Interviewer: The target is a type II toxin-antitoxin system RelE family toxin from Hyphomicrobiales.

Target sequence: MIEHLRTLADGCERPGTFLLVRLIAICYISPMKEIAFSKDALRVLRRMPRNVAELIRSKIDQYARDPDSLANNVTAIKSEPGYARLRVNDWRIVFSDDGVVIAIVRIAPRGSAYD

Starting minibinder sequence: PLPPDPVEYRRGGMRVIDDGDELSVSVRFPGEVAALLARFDWSAAEIAESLGLPPDAVRDVRLDPDRGLRFRVSPADFAILRANIREAVAELRQ

Modelled complex:
């Protein structure tokens, strides 16, 4: 893959159809599940200090890669089957996980309707 | 259950953010790959074709070593891109 790209660049050849799609697939093939964020969750992340938002994002990535490593911080939501919350310090991340996609529905502070 | 109206997708180094009118996509590549990609003089049409999209699908294309590939795209064309990526990943896993 990298050798092919280097050859194209050195030889002044033009990139072909699907080259970038193939590079994305090769560079990011991973056992990690796809993570999708709702509009509301992103708005909350944008209002946080950057280091807090980065911590929350890193914990979501950790869950996507190895949910057992965060088992003590995840609680099923009794009133909403298929949904759980992940605790990160003073924040609660409401999500679902269908085995393929982890959907981040809301991010709310402790003491909200989602604690 | 999938989230209603998701506006950011992450898979590895790809992030997608809803800017109101269109989607802003950023893709980070490993440093050597990013440097090699930056050696091409890309047009927006070439980026679109390399993503498997119609030649007018992408706007505001930027490619640099620090930020990777960034562009804007309609939700409909992003759905095509996402399907193309899923197909490419499935092919690699065979």
């Amino acid at each position: 893959m990298i050798e092919h790209l280097r050859t194209l660049a050195d030889g002044c050849e033009r990139p072909g159809t699907f080259l970038l799609v193939r590079l994305i697939a090769i560079c990011y093939i991973s056992p990690m599940k796809e993570i999708a964020f709702s509009k509301d969750a992103l708005r909350v992340l944008r209002r946080m200090p950057r280091n807090v938002a980065e911590l929350i994002r890193s914990k979501i990535d950790q869950y996507a890669r190895d949910p057992d490593s965060l088992a003590n911080n995840v609680t099923a939501i009794k009133s909403e089957p298929g949904y759980a919350r992940l605790r990160v310090n003073d924040w609660r991340i409401v999500f679902s996980d269908d085995g393929v996609v982890i959907a981040i529905v809301r991010i709310a502070p402790r003491g909200s309707a989602y604690d | 259950p999938l989230p209603p109206d998701p506006v950011e997708y992450r898979r590895g180094g790809m992030r997608v953010i809803d800017d109101g009118d269109e989607l802003s996509v950023s893709v980070r590549f490993p440093g050597e790959v990013a440097a090699l990609l930056a050696r091409f003089d890309w047009s927006a049409a070439e980026i679109a074709e390399s993503l498997g999209l119609p030649p007018d699908a992408v706007r505001d294309v930027r490619l640099d070593p620090d930020r990777g590939l960034r562009f804007r795209v309609s939700p409909a064309d992003f759905a095509i891109l996402r399907a193309n990526i899923r197909e490419a990943v499935a092919e690699l896993r065979q």

The structures and binding effects discussed here are predicted, not measured. What happens with the binder mutations Arg10Val, Phe40Met and Arg93Asn?

Designer: They sit in the first strand, a loop and the third helix, respectively. The starting design has no reliable placement on the target, so the old residues have no contacts to describe. The variant ranks about the same and also fails to settle into a pose. The starting design remains the current lead.

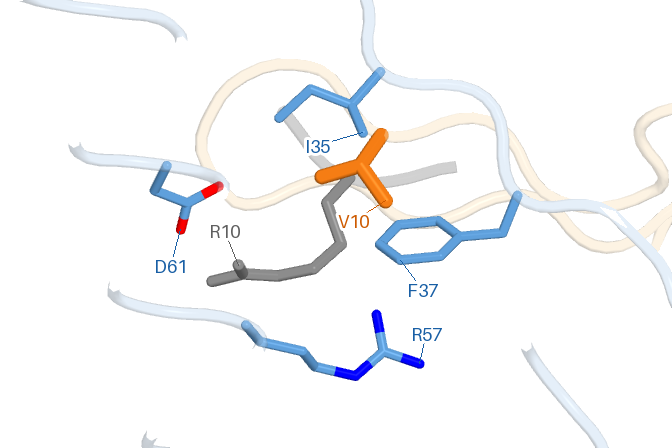
Arg10Val is shown with target Ile35, Phe37, Arg57 and Asp61, with the old side chain gray, the new one orange and target residues blue. Throughout, dashed lines are the polar contacts of just the one model drawn; the text follows the consensus of the predictions, so the two can differ.

Interviewer: What about Tyr9His, Arg28Val and Leu51Val?

Designer: These alter the first strand, a loop and the second helix, again with no known partners. Predicted affinity is essentially unchanged. The pose stays too uncertain to interpret, and none of the mutations is kept.

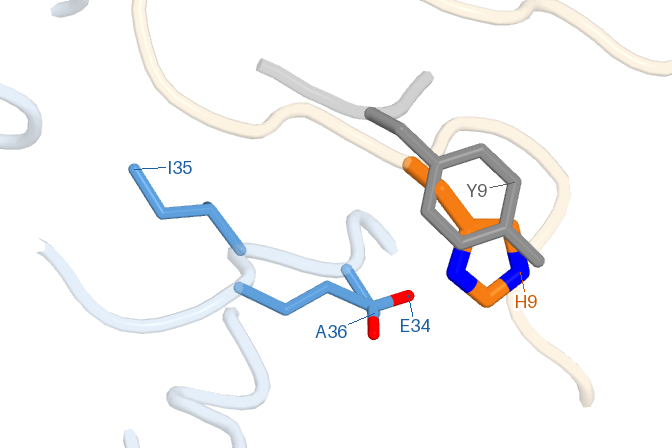
Tyr9His is shown with target Glu34, Ile35 and Ala36.

Interviewer: How do Pro6Phe, Arg11Ile and Asn84Leu fare?

Designer: Pro6 is in the loop before the first strand, Arg11 in that strand and Asn84 in the third helix, all without defined contacts. This variant ranks better and becomes the current lead.

A pose now emerges. Binder Phe6 rests against target Ala36, Phe37, Ser38 and Ala103, Ile11 against target Glu34, and Leu84 against target Phe18 and Val21. The added hydrophobic surface probably anchors the binder on separate patches, though no mutation can be credited alone.

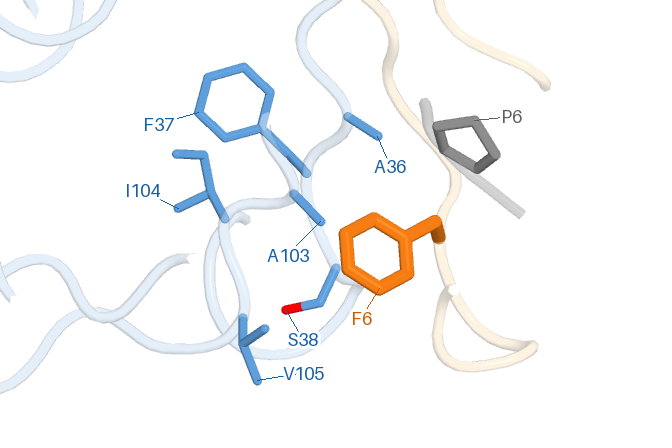
Pro6Phe is shown with target Ala36, Phe37, Ser38 and Ala103.

Interviewer: From there, what do Glu8Lys and Ser50Asn do?

Designer: Glu8, in the first strand, hydrogen bonds backbone to backbone with target Phe37, touches target Phe37 and Leu42, and forms a salt bridge with target Arg57. Ser50, in the second helix, lies against target Leu20 and hydrogen bonds to the target backbone at Gly16 and Phe18 through Val21.

Predicted affinity is lower, so the current lead stands. The variant has no dependable pose. Lysine may repel target Arg57, and asparagine may be too large for serine's close approach to the backbone.

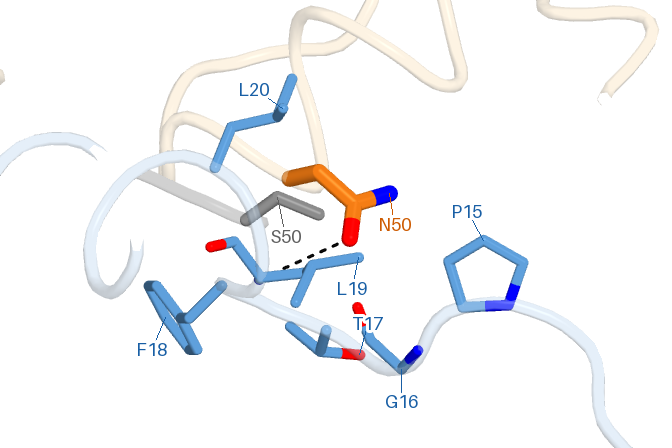
Ser50Asn is shown with the target stretch from Pro15 to Leu20.

Interviewer: And Ile47Thr, Leu51His and Ala88Pro?

Designer: Ile47 and Leu51, in the second helix, both press on target Leu20. Ala88, in the third, just grazes target Val21 and Ala25. The variant ranks far worse and is dropped. It cannot be placed reliably, but polar side chains would be poor partners for a leucine, and proline may disrupt the third helix.

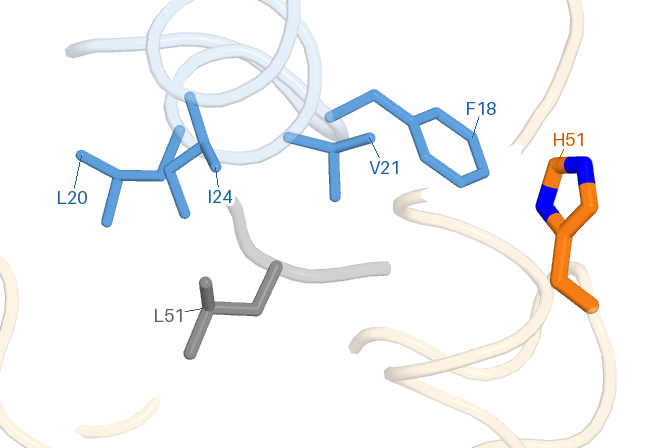
Leu51His is overlaid on the earlier design's pose, with target Phe18, Leu20, Val21 and Ile24.

Interviewer: What comes of Glu8Arg, Glu32Phe and Arg86Met?

Designer: Each old residue forms a salt bridge: Glu8 with target Arg57, first-helix Glu32 with target Arg6, and third-helix Arg86 with target Glu34. Glu32 also contacts target Ile2. This ranks worse than the current lead, and no clear pose remains. Losing the charge pairs is a plausible cause, especially with a positive residue again replacing the partner of target Arg57.

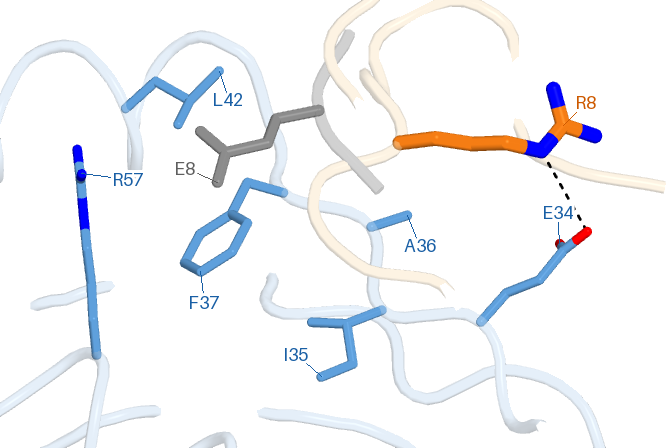
Glu8Arg is shown with target Phe37, Leu42 and Arg57.

Interviewer: How about Val27Ala, Glu32Met and Leu84Ile?

Designer: Val27, in the third strand, contacts target Ile24. Glu32 meets target Ile2 and Arg6, and Leu84 covers target Phe18 and Val21. Predicted affinity stays about level, and the current lead is retained.

Ala27 and Ile84 keep the same hydrophobic partners, while Met32 finds no lasting one. Binder Arg39 loses its hold on target Ala9 and Asp10, but other contacts appear, including a hydrogen bond from binder Glu49 to target Thr17. The first helix's salt bridges seem dispensable, or at least replaceable.

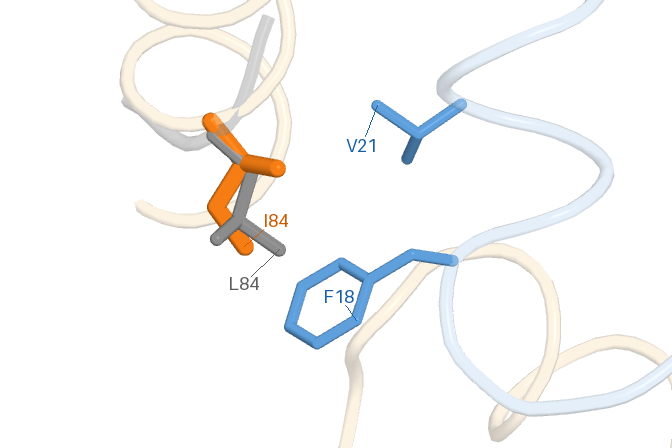
Leu84Ile is shown with target Phe18 and Val21.

Interviewer: What is the effect of Phe6Leu, Val7Pro and Phe40Leu?

Designer: Phe6 covers the patch around target Ala36. Val7, in the first strand, touches target Lys39 and shares a backbone hydrogen bond with target Phe37. Phe40 contacts target Leu5, Leu8, Ala9 and Pro15.

The variant has lower predicted affinity and is set aside. Its pose is unresolved. Proline lacks a backbone amide hydrogen and may spoil the strand pairing, while the leucines may fill less space than the rings.

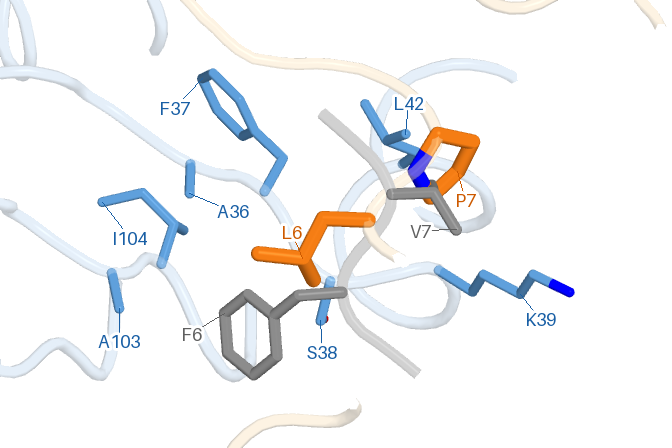
Phe6Leu and Val7Pro are shown with target Ala36, Phe37, Ser38, Lys39 and Ala103.

Interviewer: And Glu8Gln with Leu37Phe?

Designer: Glu8 pairs with target Arg57, and Leu37, in the first helix, nestles among target Leu5, Leu20 and Leu23. The pair ranks worse and is not kept. No trustworthy placement emerges. Glutamine preserves glutamate's shape without its charge, which suggests that the charge matters, but phenylalanine could equally be crowding the target's leucines.

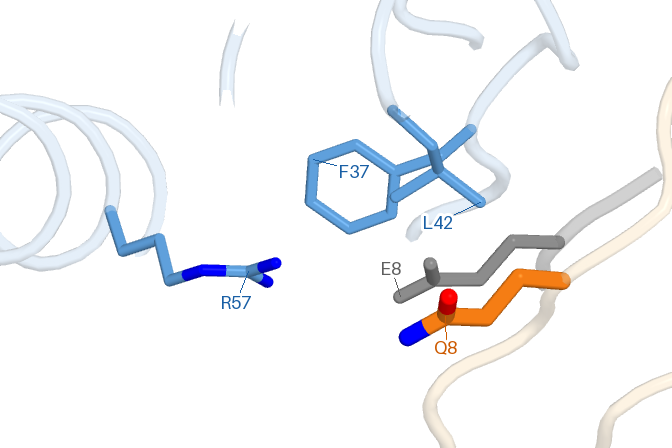
Glu8Gln is shown with target Phe37, Leu42 and Arg57.

Interviewer: What happens with Asp5Asn and Arg10Tyr?

Designer: Asp5, in the opening loop, touches target Lys39 and bonds to its backbone. Arg10 does likewise with target Ile35 and forms a salt bridge with target Asp61. Predicted affinity is far higher, making this the current lead.

Tyr10 gives up the salt bridge but keeps the contacts with target Ile35, adds packing against target Phe37 and hydrogen bonds to target Arg57. Binder Arg15 also no longer sits near that like-charged arginine. Asn5 only brushes target Ser38 and Lys39, so tyrosine's ring and hydroxyl offer the likelier explanation, though the mutations are not separated.

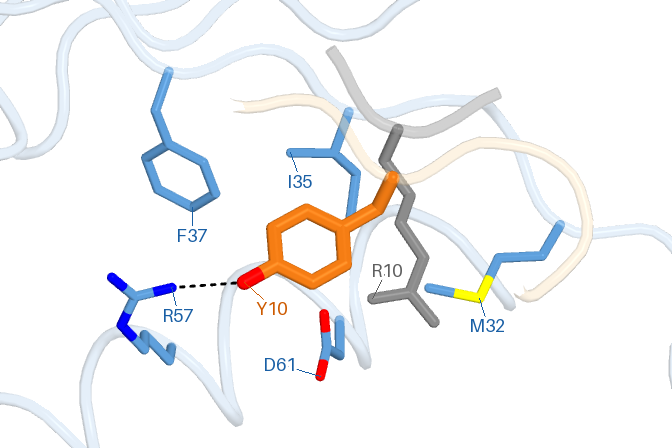
Arg10Tyr is shown with target Ile35, Phe37, Arg57 and Asp61.

Interviewer: How do Phe6Gly, Tyr10Arg and Val33Ile compare?

Designer: Phe6 and Tyr10 both lean on target Phe37 and its neighbors, while Val33, in the first helix, touches target Leu5 and Leu23. The variant ranks far worse, leaving the current lead in place.

Gly6 hardly reaches the target. Arg10 regains target Asp61 but loses target Phe37 and brings positive charge near target Arg57. Ile33 keeps only target Leu5. Removing both aromatic rings probably accounts for much of the loss.

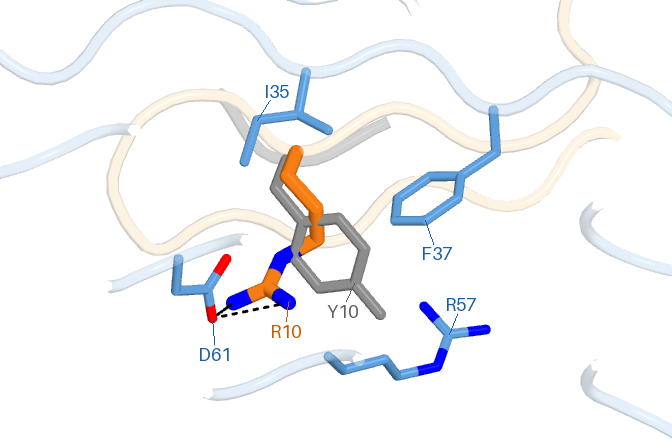
Tyr10Arg is shown with target Ile35, Phe37, Arg57 and Asp61.

Interviewer: What about Pro3Leu, Ile47Met and Val61Pro?

Designer: Pro3, in the opening loop, skims target Ala36 and Val101. Ile47 rests on target Leu20, and Val61, in another loop, has no consistent target partner. This ranks better, and all three mutations enter the current lead.

Leu3 skims the same residues, Met47 touches target Leu20 only lightly, and Pro61 still has no partner. Elsewhere, binder Glu8 and Glu32 regain packing against target Phe37 and Ile2, respectively. The mutated residues' own contacts do not explain the gain.

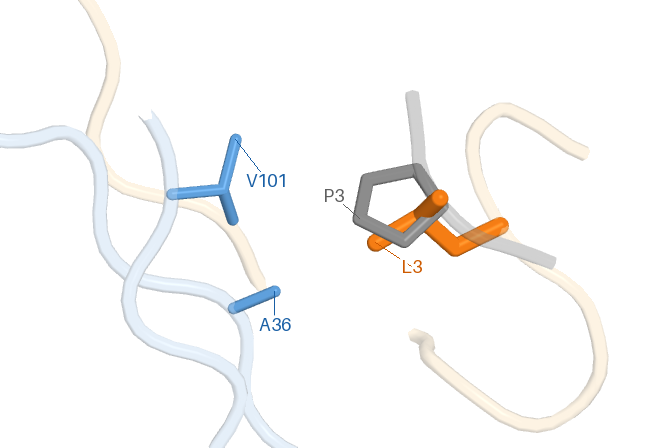
Pro3Leu is shown with target Ala36 and Val101.

Interviewer: What do Glu32Asp, Met47Leu and Leu69Pro do?

Designer: Glu32 contacts target Ile2 and Arg6. Met47 grazes target Leu20, which Leu69, in the fifth strand, contacts more fully. Predicted affinity is far lower, and the variant is discarded.

The pose shifts: Asp32 loses steady contact, Leu47 meets target Leu19, and Pro69 scarcely reaches target Leu20. Since an earlier variant tolerates losing Glu32, I suspect the proline, which could distort its strand and loosen the hydrophobic packing.

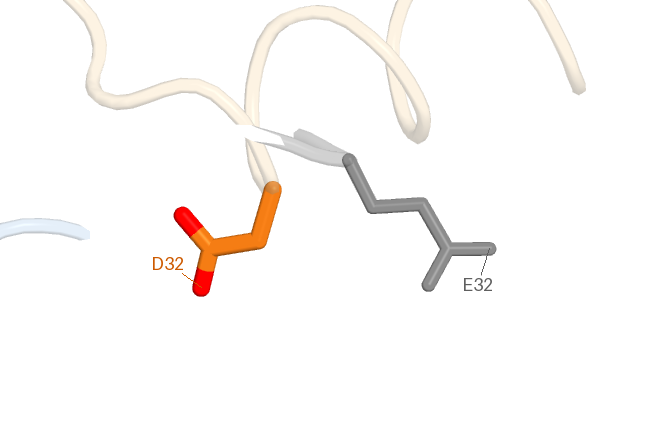
Glu32Asp is shown with the old binder overlaid on the new pose and no target residue near enough to draw.

Interviewer: And Phe6Trp, Val27Asn and Arg39Lys?

Designer: Phe6 now spans target Ala36 through Ser38 and Ala103 through Val105. Val27 touches target Ile24. Arg39, in the first helix, lies on target Ala9 and pairs with target Asp10. The combination ranks far worse and is not carried forward.

The binder adopts a different pose. Trp6 keeps the same partners, Asn27 moves to target Ile26, and Lys39 has no stable contact. A polar asparagine may suit this hydrophobic surface poorly, or the larger ring may force the rearrangement.

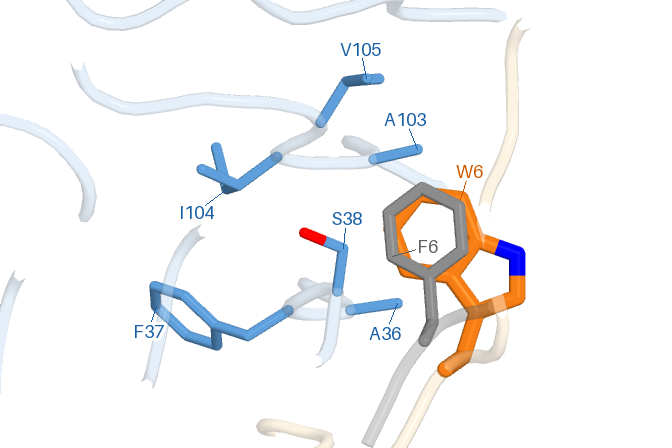
Phe6Trp is shown with target Ala36 through Ser38 and Ala103 through Val105.

Interviewer: How do Ile11Leu, Arg39Leu and Ile85Glu fare?

Designer: Ile11 contacts target Glu34, Arg39 meets target Ala9 and Asp10, and Ile85, in the third helix, sits against target Ile24. Predicted affinity is lower, so the current lead holds.

Leu11 keeps its partner, Leu39 loses the salt bridge, and Glu85 only brushes target Val21, Ile24 and Ala25. Binder Leu84 also slips off target Val21. Placing a charge against that nonpolar patch is a likely cost.

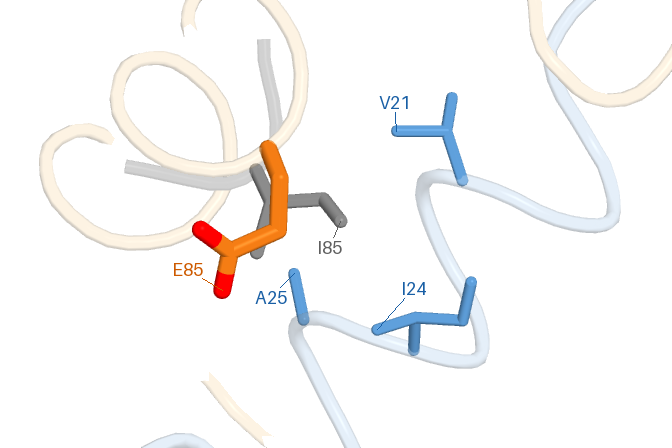
Ile85Glu is shown with target Val21, Ile24 and Ala25.

Interviewer: What about Phe6Val, Gly12Trp and Leu92Trp?

Designer: Phe6 spans its two target segments, and Gly12, in a loop, lightly touches target Ile24 and Tyr28. Leu92, in the third helix, lies against target Ala25, Ile26 and Ile29. This variant ranks far worse and is dropped.

Val6 reaches only target Ala36 and Phe37, Trp12 makes merely glancing contacts, and Trp92 loses target Ala25. Valine probably underfills its site, while the tryptophans add bulk without useful packing.

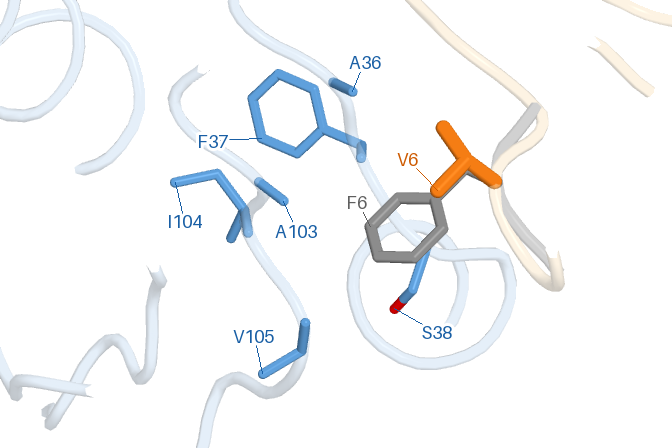
Phe6Val is shown with target Ala36 through Ser38 and Ala103 through Val105.

Interviewer: Which design is best overall?

Designer: The one carrying Pro3Leu, Asp5Asn, Pro6Phe, Arg10Tyr, Arg11Ile, Ile47Met, Val61Pro and Asn84Leu. It ranks far better than the start and has a confidently predicted interface.

Its sequence is: PLLPNFVEYYIGGMRVIDDGDELSVSVRFPGEVAALLARFDWSAAEMAESLGLPPDAVRDPRLDPDRGLRFRVSPADFAILRALIREAVAELRQ

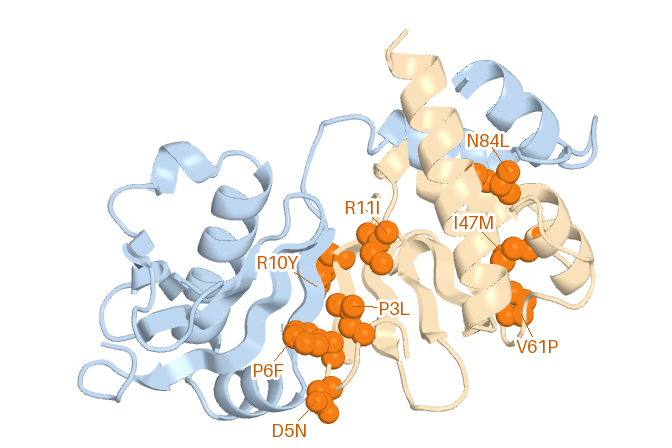
The whole final complex is shown with the target pale blue, the binder pale orange and side chains that differ from the start as orange spheres.

Interviewer: So what does this target want from a binder?

Designer: The mutations come in groups, so individual preferences are inferences. The predictions favor a binder strand that pairs with the target backbone at Ile35 and Phe37. Around it, they favor phenylalanine at binder position 6, tyrosine at 10, and glutamate at 8 to complement target Arg57.

They also favor hydrophobic cover for the target surface from Phe18 to Ile29, supplied by binder Leu37, Leu51 and Leu69 around target Leu20, and by binder Val27, Leu84, Ile85 and Leu92 alongside. A small serine at binder position 50 suits the close approach to the target backbone. The salt bridges from binder Glu32 and Arg39 look more negotiable.

The predictions disfavor positive charge near target Arg57, smaller or bulkier replacements for binder Phe6, polar or charged side chains facing target Leu20 and Ile24, and prolines within the binder's contacting strands and helices.